# Side-chain replacements in a minibinder against an ant CBM39 domain

This site on a CBM39 domain-containing protein from ants (Formicidae) posed a mixed chemical problem. A leucine, a tryptophan and small alanines offered nonpolar surface, but they lay among histidines, aspartates and loop backbone. A binder had to cover the greasy parts without leaving the polar groups short of partners.

Target sequence: MMERRLFTKSFLLAIFLLNIHEFCVAYTPPAATVEPLHPAGLRMSIPDERGITLVAYHIKINEDFDGLEAGHIAKDILNARNGRWTYQDGHTHLKRGDTIYYWIHADYQGGGYNLINQSYRVGDF

Starting minibinder, 66 residues: MITVYDMKTVEHVETVPDSELRFSGRTVEFDVDGETVTAELPEDVRLLPFETPSGRRYAARYRPEQ

Structure prediction before any mutation:
């Protein structure tokens, strides 16, 4: 009798703790893989995860963001390809020492999530 | 829907459901923090920075329902 009540209370606590854990876990987009392209261009990507339905990139070259600005380059990516949500162009000119500032928005499981205040320093090619 | 963030702190302010959005072509009108705001929706970027009549600065993101 007593052991069954203690076992039942432990089981209910375990279920409660599992539910609390799921509520405490929030999605945050990861920092992008940033790839300056030669002779020109920029590729920026993050891994796909089940539940992502849109990724938006907001990019400034050599100028930091002042809040949630759109940036010099802004693009909504509507589909993942090869397991990644990718922005790519062939016309952005980058040189050693440039800094790429960016922020990312993702639609995930019906919610919107932002990763802000990111940068990448363009090094030697 | 439109999700509204403080421009600088990036804190979530409000989520405005489609039922509370008032469209006229590419223009959308909605209420935020007790103020009425009008913005134009771009076709290829769904971020809408704006300033309320009282001078509050926000960024909104429009996500069409599927």
């Amino acid at each position: 009798m007593m052991e069954r009540r203690l076992f039942t209370k432990s089981f209910l606590l375990a279920i409660f703790l599992l539910n609390i854990h799921e509520f405490c876990v929030a999605y945050t987009p990861p920092a992008a893989t940033v790839e300056p392209l030669h002779p020109a261009g920029l590729r920026m990507s993050i891994p796909d995860e089940r539940g992502i339905t849109l990724v938006a990139y907001h990019i400034k070259i050599n100028e930091d963001f002042d809040g949630l600005e759109a940036g010099h380059i802004a693009k909504d990516i509507l589909n993942a390809r090869n397991g990644r949500w990718t922005y790519q162009d062939g016309h952005t000119h980058l040189k050693r020492g440039d800094t790429i500032y960016y922020w990312i928005h993702a639609d995930y499981q019906g919610g919107g999530y932002n990763l802000i205040n990111q940068s990448y320093r363009v090094g030697d090619f | 829907m439109i999700t509204v963030y403080d421009m600088k702190t990036v804190e979530h302010v409000e989520t405005v459901p489609d039922s509370e959005l008032r469209f006229s072509g590419r223009t959308v009108e909605f209420d935020v923090d007790g103020e009425t705001v009008t913005a134009e929706l771009p076709e290829d970027v769904r971020l809408l920075p704006f300033e309320t009549p009282s001078g509050r600065r926000y960024a909104a993101r429009y996500r069409p329902e599927q």

All structures and outcomes here were computed, and none was confirmed by experiment. Each design was compared with its parent, the best design up to that point, beginning with the starting sequence.

## V45L and R46K

In a binder loop, Val45 rested against target Ala74, and the Arg46 backbone hydrogen-bonded to target Asp76. Replacing both was computed to be unfavorable. Leu45 only grazed target Asp76 and Leu78, while Lys46 traded the hydrogen bond for contact with Ala74. Binder Leu47 also left target His58 and Ala70 for Leu68, suggesting that the segment had shifted.

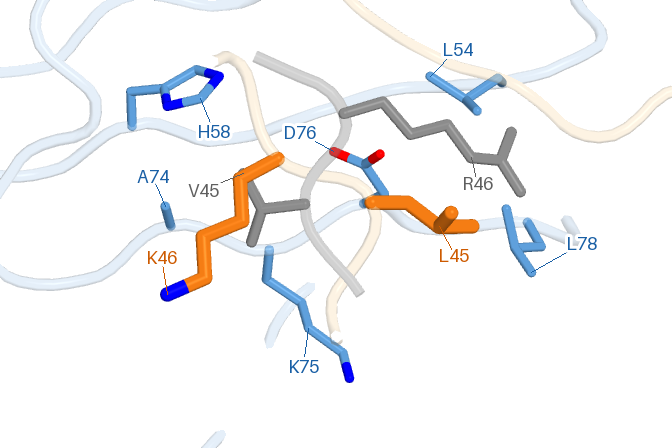
V45L and R46K near target Ala74, Asp76 and Leu78, with old side chains in gray, new ones in orange and target residues in blue. Each close-up shows one of several predicted models, with close polar atoms joined by dashes; the text goes by what most predictions agree on, which may be fewer bonds.

## Y5M and R46Q

Tyr5, on the binder's first strand, lay against target Leu68, and binder Arg46 made the backbone bond to target Asp76. This design was less likely to bind, by the model. It had no reliable placement, so neither replacement could be singled out.

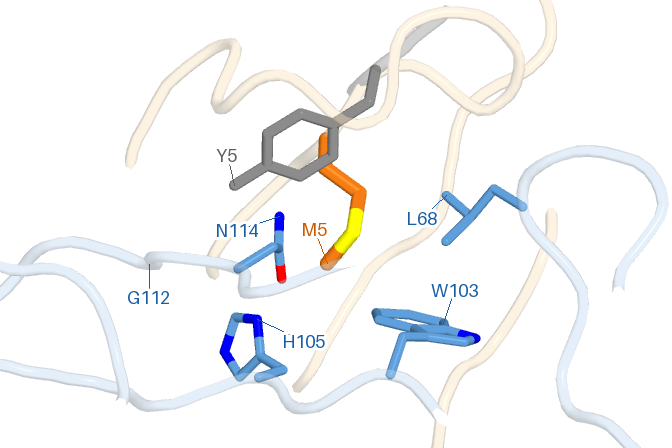
Y5M beside target Leu68, Trp103 and His105.

## L47F and R61Q

Binder Leu47, on strand 6, nestled against target His58, Ala70 and Trp103. Binder Arg61, on strand 7, hydrogen-bonded to target His58 and His105 and formed a salt bridge with Asp76. The replacements were predicted to be damaging, and the binding geometry became uncertain. Phenylalanine may have been too bulky, or the shorter, neutral glutamine unable to sustain the polar network.

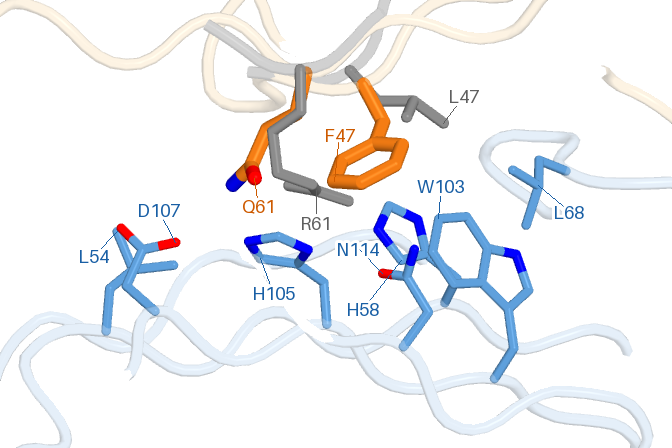
L47F and R61Q among target His58, Trp103 and His105.

## D6W and R46W

Tryptophans replaced binder Asp6, which skimmed target Leu68 from strand 1, and binder Arg46, the backbone partner of target Asp76. The result was computed to be unfavorable. Trp6 remained marginal, and Trp46 leaned on Asp76 without the hydrogen bond, plausibly a poor exchange beside a carboxylate.

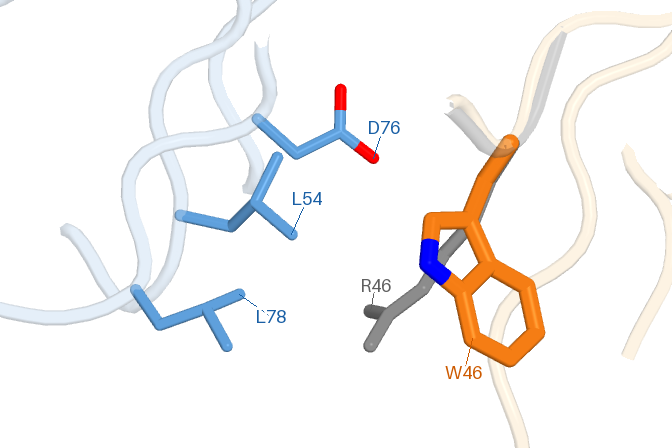
R46W with target Leu54, Asp76 and Leu78.

## L47I and A59Y

Binder Leu47 contacted target His58, Ala70 and Trp103, while binder Ala59, on strand 7, met target Leu68. By the model, the new design was far less likely to bind. No dependable pose emerged, though a tyrosine ring in the space of a methyl group could have crowded the interface.

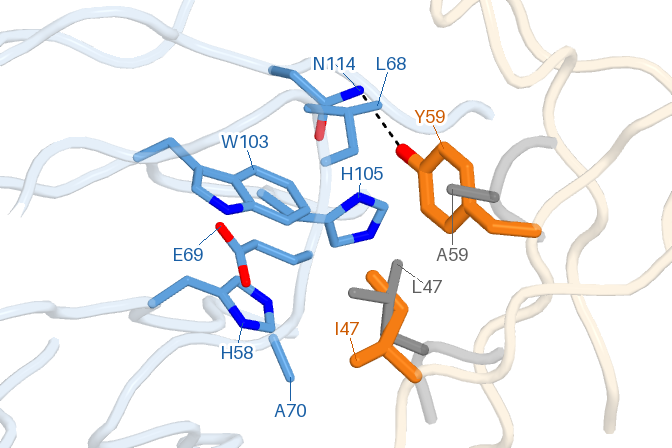
L47I and A59Y near target His58, Leu68, Ala70 and Trp103.

## L47I

Here only binder Leu47 changed, at its contact with target His58, Ala70 and Trp103. Isoleucine was predicted to be damaging and left the pose unresolved. It is as large as leucine but branches nearer the backbone, so shape appeared to matter beyond hydrophobicity. The loss was smaller than with A59Y included, implying that the tyrosine had added its own cost.

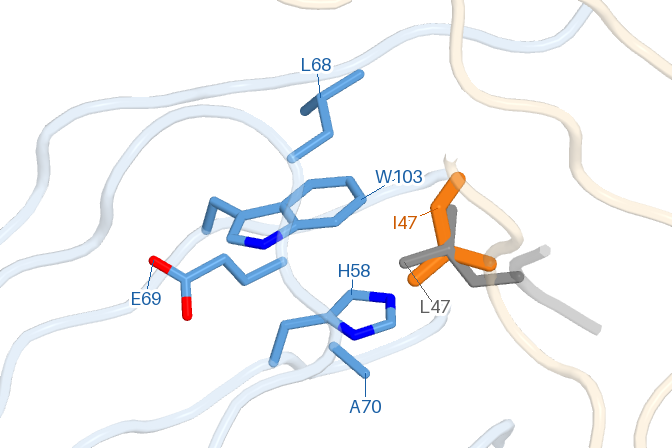
L47I facing target His58, Ala70 and Trp103.

## Y5F and A59M

Binder Tyr5 and Ala59 both touched target Leu68. Removing the hydroxyl from one and lengthening the other was computed to be unfavorable. The complex could not be placed with confidence. Crowding at position 59 would agree with A59Y, but a role for the hydroxyl was not excluded.

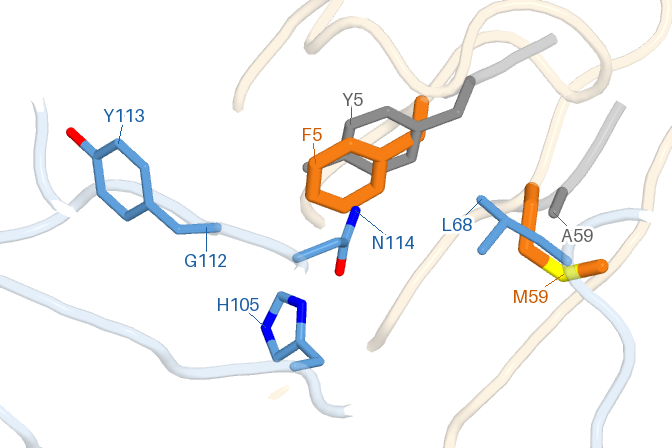
Y5F and A59M around target Leu68, His105 and Asn114.

## Q66G

The binder's terminal Gln66 brushed target Thr53. Glycine was predicted to be tolerated, with essentially no change, and the parent was retained. Gly66 made no lasting contact, suggesting that this end contributed little.

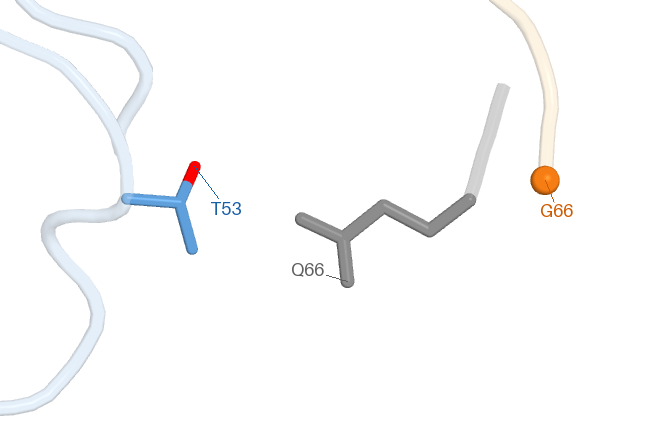
Q66G near target Thr53.

## R63F and Q66G

The same terminal replacement accompanied one at binder Arg63, on strand 7, which formed a salt bridge with target Asp107 and a hydrogen bond to the Gly110 backbone. Binding was less likely, by the model. Phe63 still touched Asp107 but made neither polar interaction. Because Q66G alone had been neutral, losing the arginine was the probable cause.

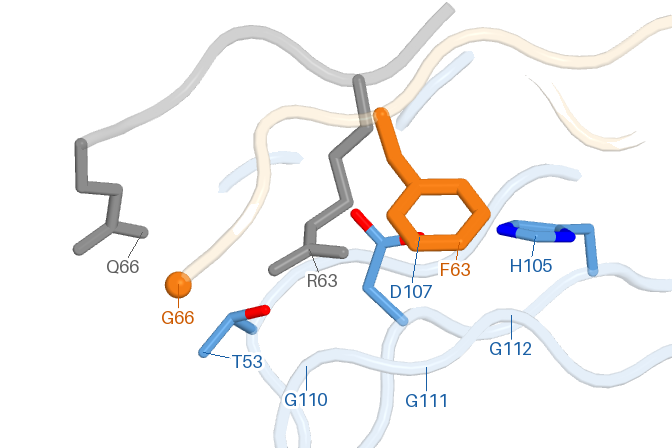
R63F and Q66G with target Thr53, Asp107 and Gly110.

## V45S

Binder Val45, the loop residue against target Ala74, became a smaller, polar serine. The replacement was predicted to be advantageous, and this design became the parent. Ser45 kept the Ala74 contact, while neighboring Asp44 gained packing and a salt bridge with target Lys75. A smaller residue may have let the loop settle closer, consistent with the setback in the design containing V45L.

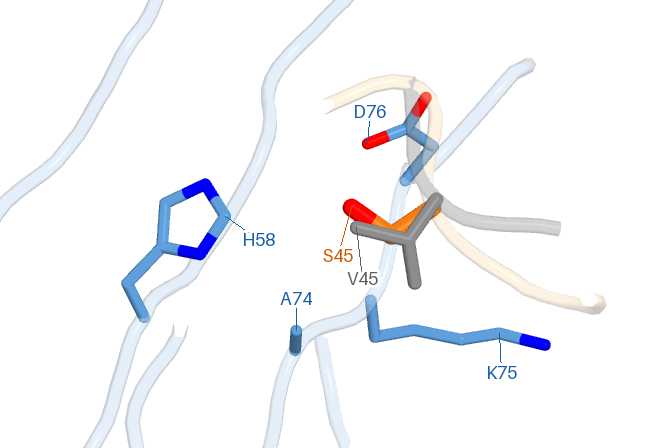
V45S beside target Ala74, Lys75 and Asp76.

## Y5D and R61K

Binder Tyr5 covered target Leu68, and binder Arg61 linked target His58, Asp76 and His105. This pair of replacements was computed to be strongly unfavorable, with no trustworthy pose. Aspartate would cover a leucine poorly, and lysine keeps arginine's charge without its flat array of hydrogen-bond donors. Either could have contributed.

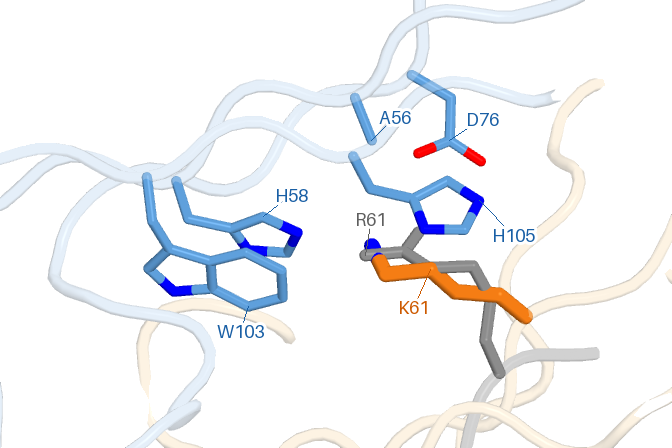
R61K among target His58, Asp76 and His105.

## P42E and E43K

Neither Pro42 nor Glu43, in a binder loop, had a persistent target contact. Their replacements were computed to be favorable, and both were carried forward. Glu42 reached target Ala70, while Lys43 stayed unengaged. Binder Ser45 gained a hydrogen bond to target Asp76, although binder Asp44 lost its salt bridge to target Lys75. Removing proline may have freed the loop to adjust, but the two replacements were not separated.

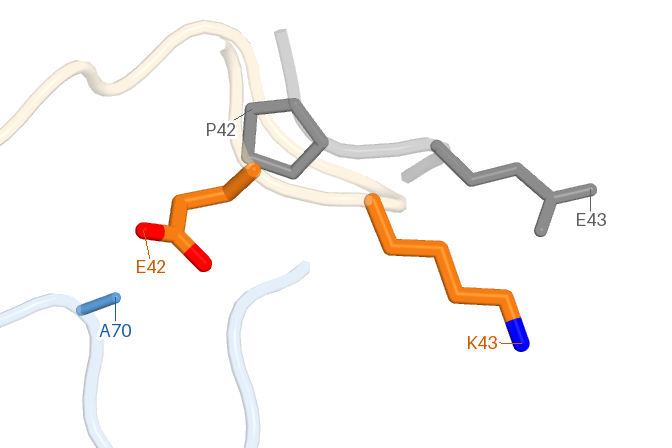
P42E and E43K near target Ala70.

## K8E and R46K

Binder Lys8, in a loop, formed a salt bridge with target Asp66, and binder Arg46 bonded through its backbone to target Asp76. The design was predicted to be less likely to bind. Lys46 preserved its bond, whereas Glu8 brought negative charge close to Asp66, and binder Tyr5 slipped off target Leu68. Repulsion was the likelier explanation, although R46K could not be cleared.

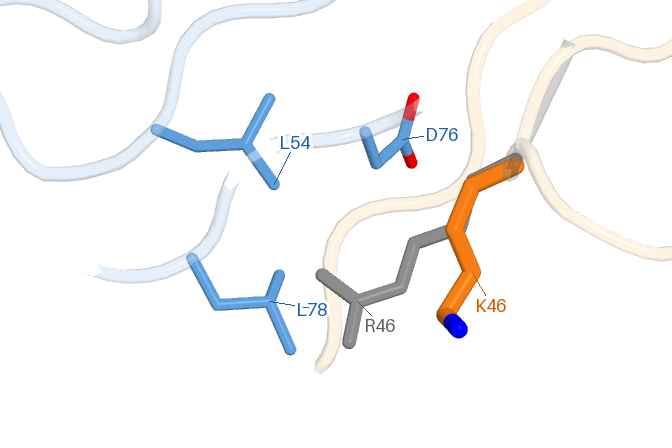
R46K with target Leu54, Asp76 and Leu78.

## R61M and R63E

Binder Arg61 engaged target His58, Asp76 and His105, and binder Arg63 engaged target Asp107 and Gly110. Losing both arginines was predicted to be severely damaging. The pose was uncertain, but methionine could not supply a salt bridge, and glutamate would be expected to repel Asp107.

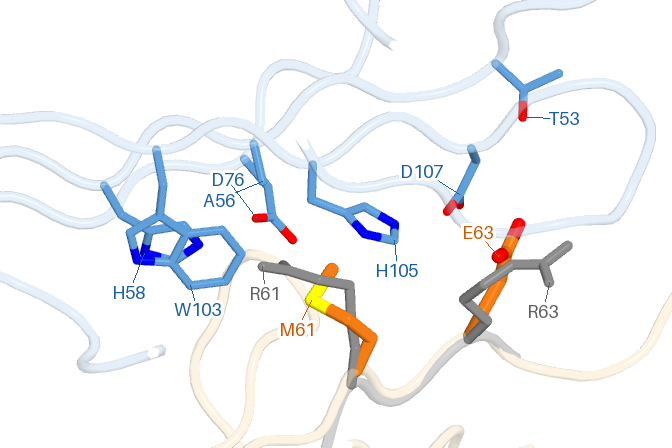
R61M and R63E laid onto the parent's pose, near target His58, Asp76, His105 and Asp107.

## D44N and P49F

Binder Asp44 shared a backbone-to-backbone hydrogen bond with target Asp76, and binder Pro49, on strand 6, lightly touched target Leu68 and Ala70. The combination was computed to be highly unfavorable. With no credible pose, contacts could not explain it. The lost charge and the added ring were both possible causes.

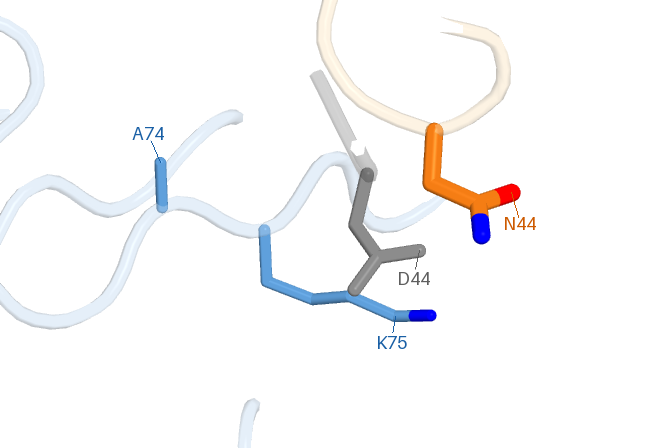
D44N beside target Ala74 and Lys75.

## M7K and P49N

Binder Met7, in a loop, lay over target Gly67 and Leu68 and paired with the Leu68 backbone. Binder Pro49 made only glancing contact with target Leu68 and Ala70. This design was far more likely to bind, by the model, and became the parent. Lys7 kept the backbone pairing without methionine's packing, and Asn49 added a hydrogen bond to the Leu68 backbone. That bond was a plausible source of the gain, since asparagine offers a donor that proline lacks, but neither replacement was tested alone.

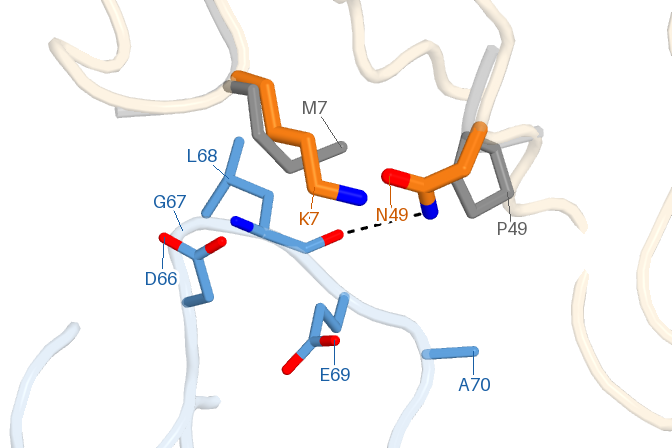
M7K and P49N along target Gly67, Leu68 and Ala70.

## K7E and A59E

Binder Lys7 held the backbone of target Leu68, and binder Ala59 sat against the same residue. Glutamate at both positions was predicted to be very damaging, and no reliable pose remained. Glu59 may have forced bulk and charge against the leucine, while Glu7 could have been repelled by target Asp66 and Glu69.

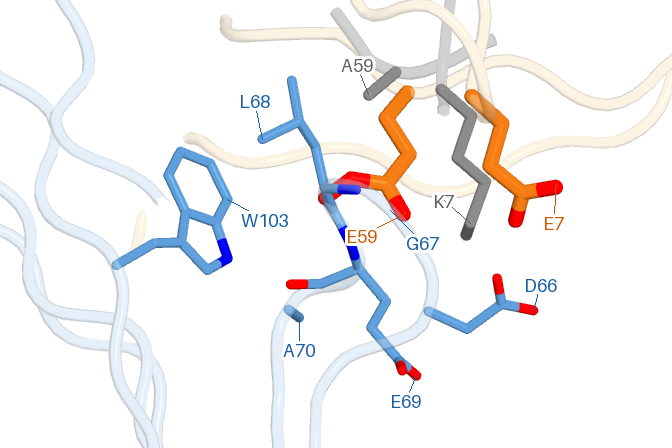
K7E and A59E near target Asp66, Leu68 and Glu69.

## The final design: M7K, P42E, E43K, V45S and P49N

The best design carried these five replacements. By the model, it was far more likely to bind than the start, and its interface was predicted with confidence.

Final sequence: MITVYDKKTVEHVETVPDSELRFSGRTVEFDVDGETVTAELEKDSRLLNFETPSGRRYAARYRPEQ

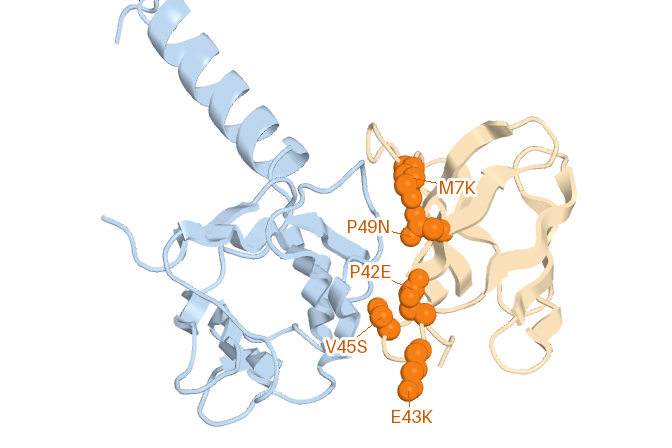
The whole final complex, with the target in pale blue, the binder in pale orange and side chains that differ from the start as orange spheres.

The predictions favored a binder that engaged target Leu68 in two ways: packing from Tyr5, Val10 and a small Ala59, and hydrogen bonds to its backbone from Asn49 and the main chain of Lys7. Binder position 47 preferred leucine against target His58, Ala70 and Trp103. A small serine at binder position 45 suited target Ala74 and Asp76, flanked by backbone bonds from binder Asp44 and Arg46.

Positive side chains were favored near the target's aspartates, with binder Lys8 at Asp66 and binder Arg61 at Asp76 and the histidines. Binder Arg63 also appeared worth keeping, although in the final complex it held target Gly110 and no longer bridged to Asp107. The predictions argued against isoleucine at binder position 47 and phenylalanine at 63. On the weaker evidence of paired replacements, they also discouraged enlarging Ala59, replacing Tyr5, Arg46 or Arg61, and placing acidic residues at binder positions 7, 8 or 63.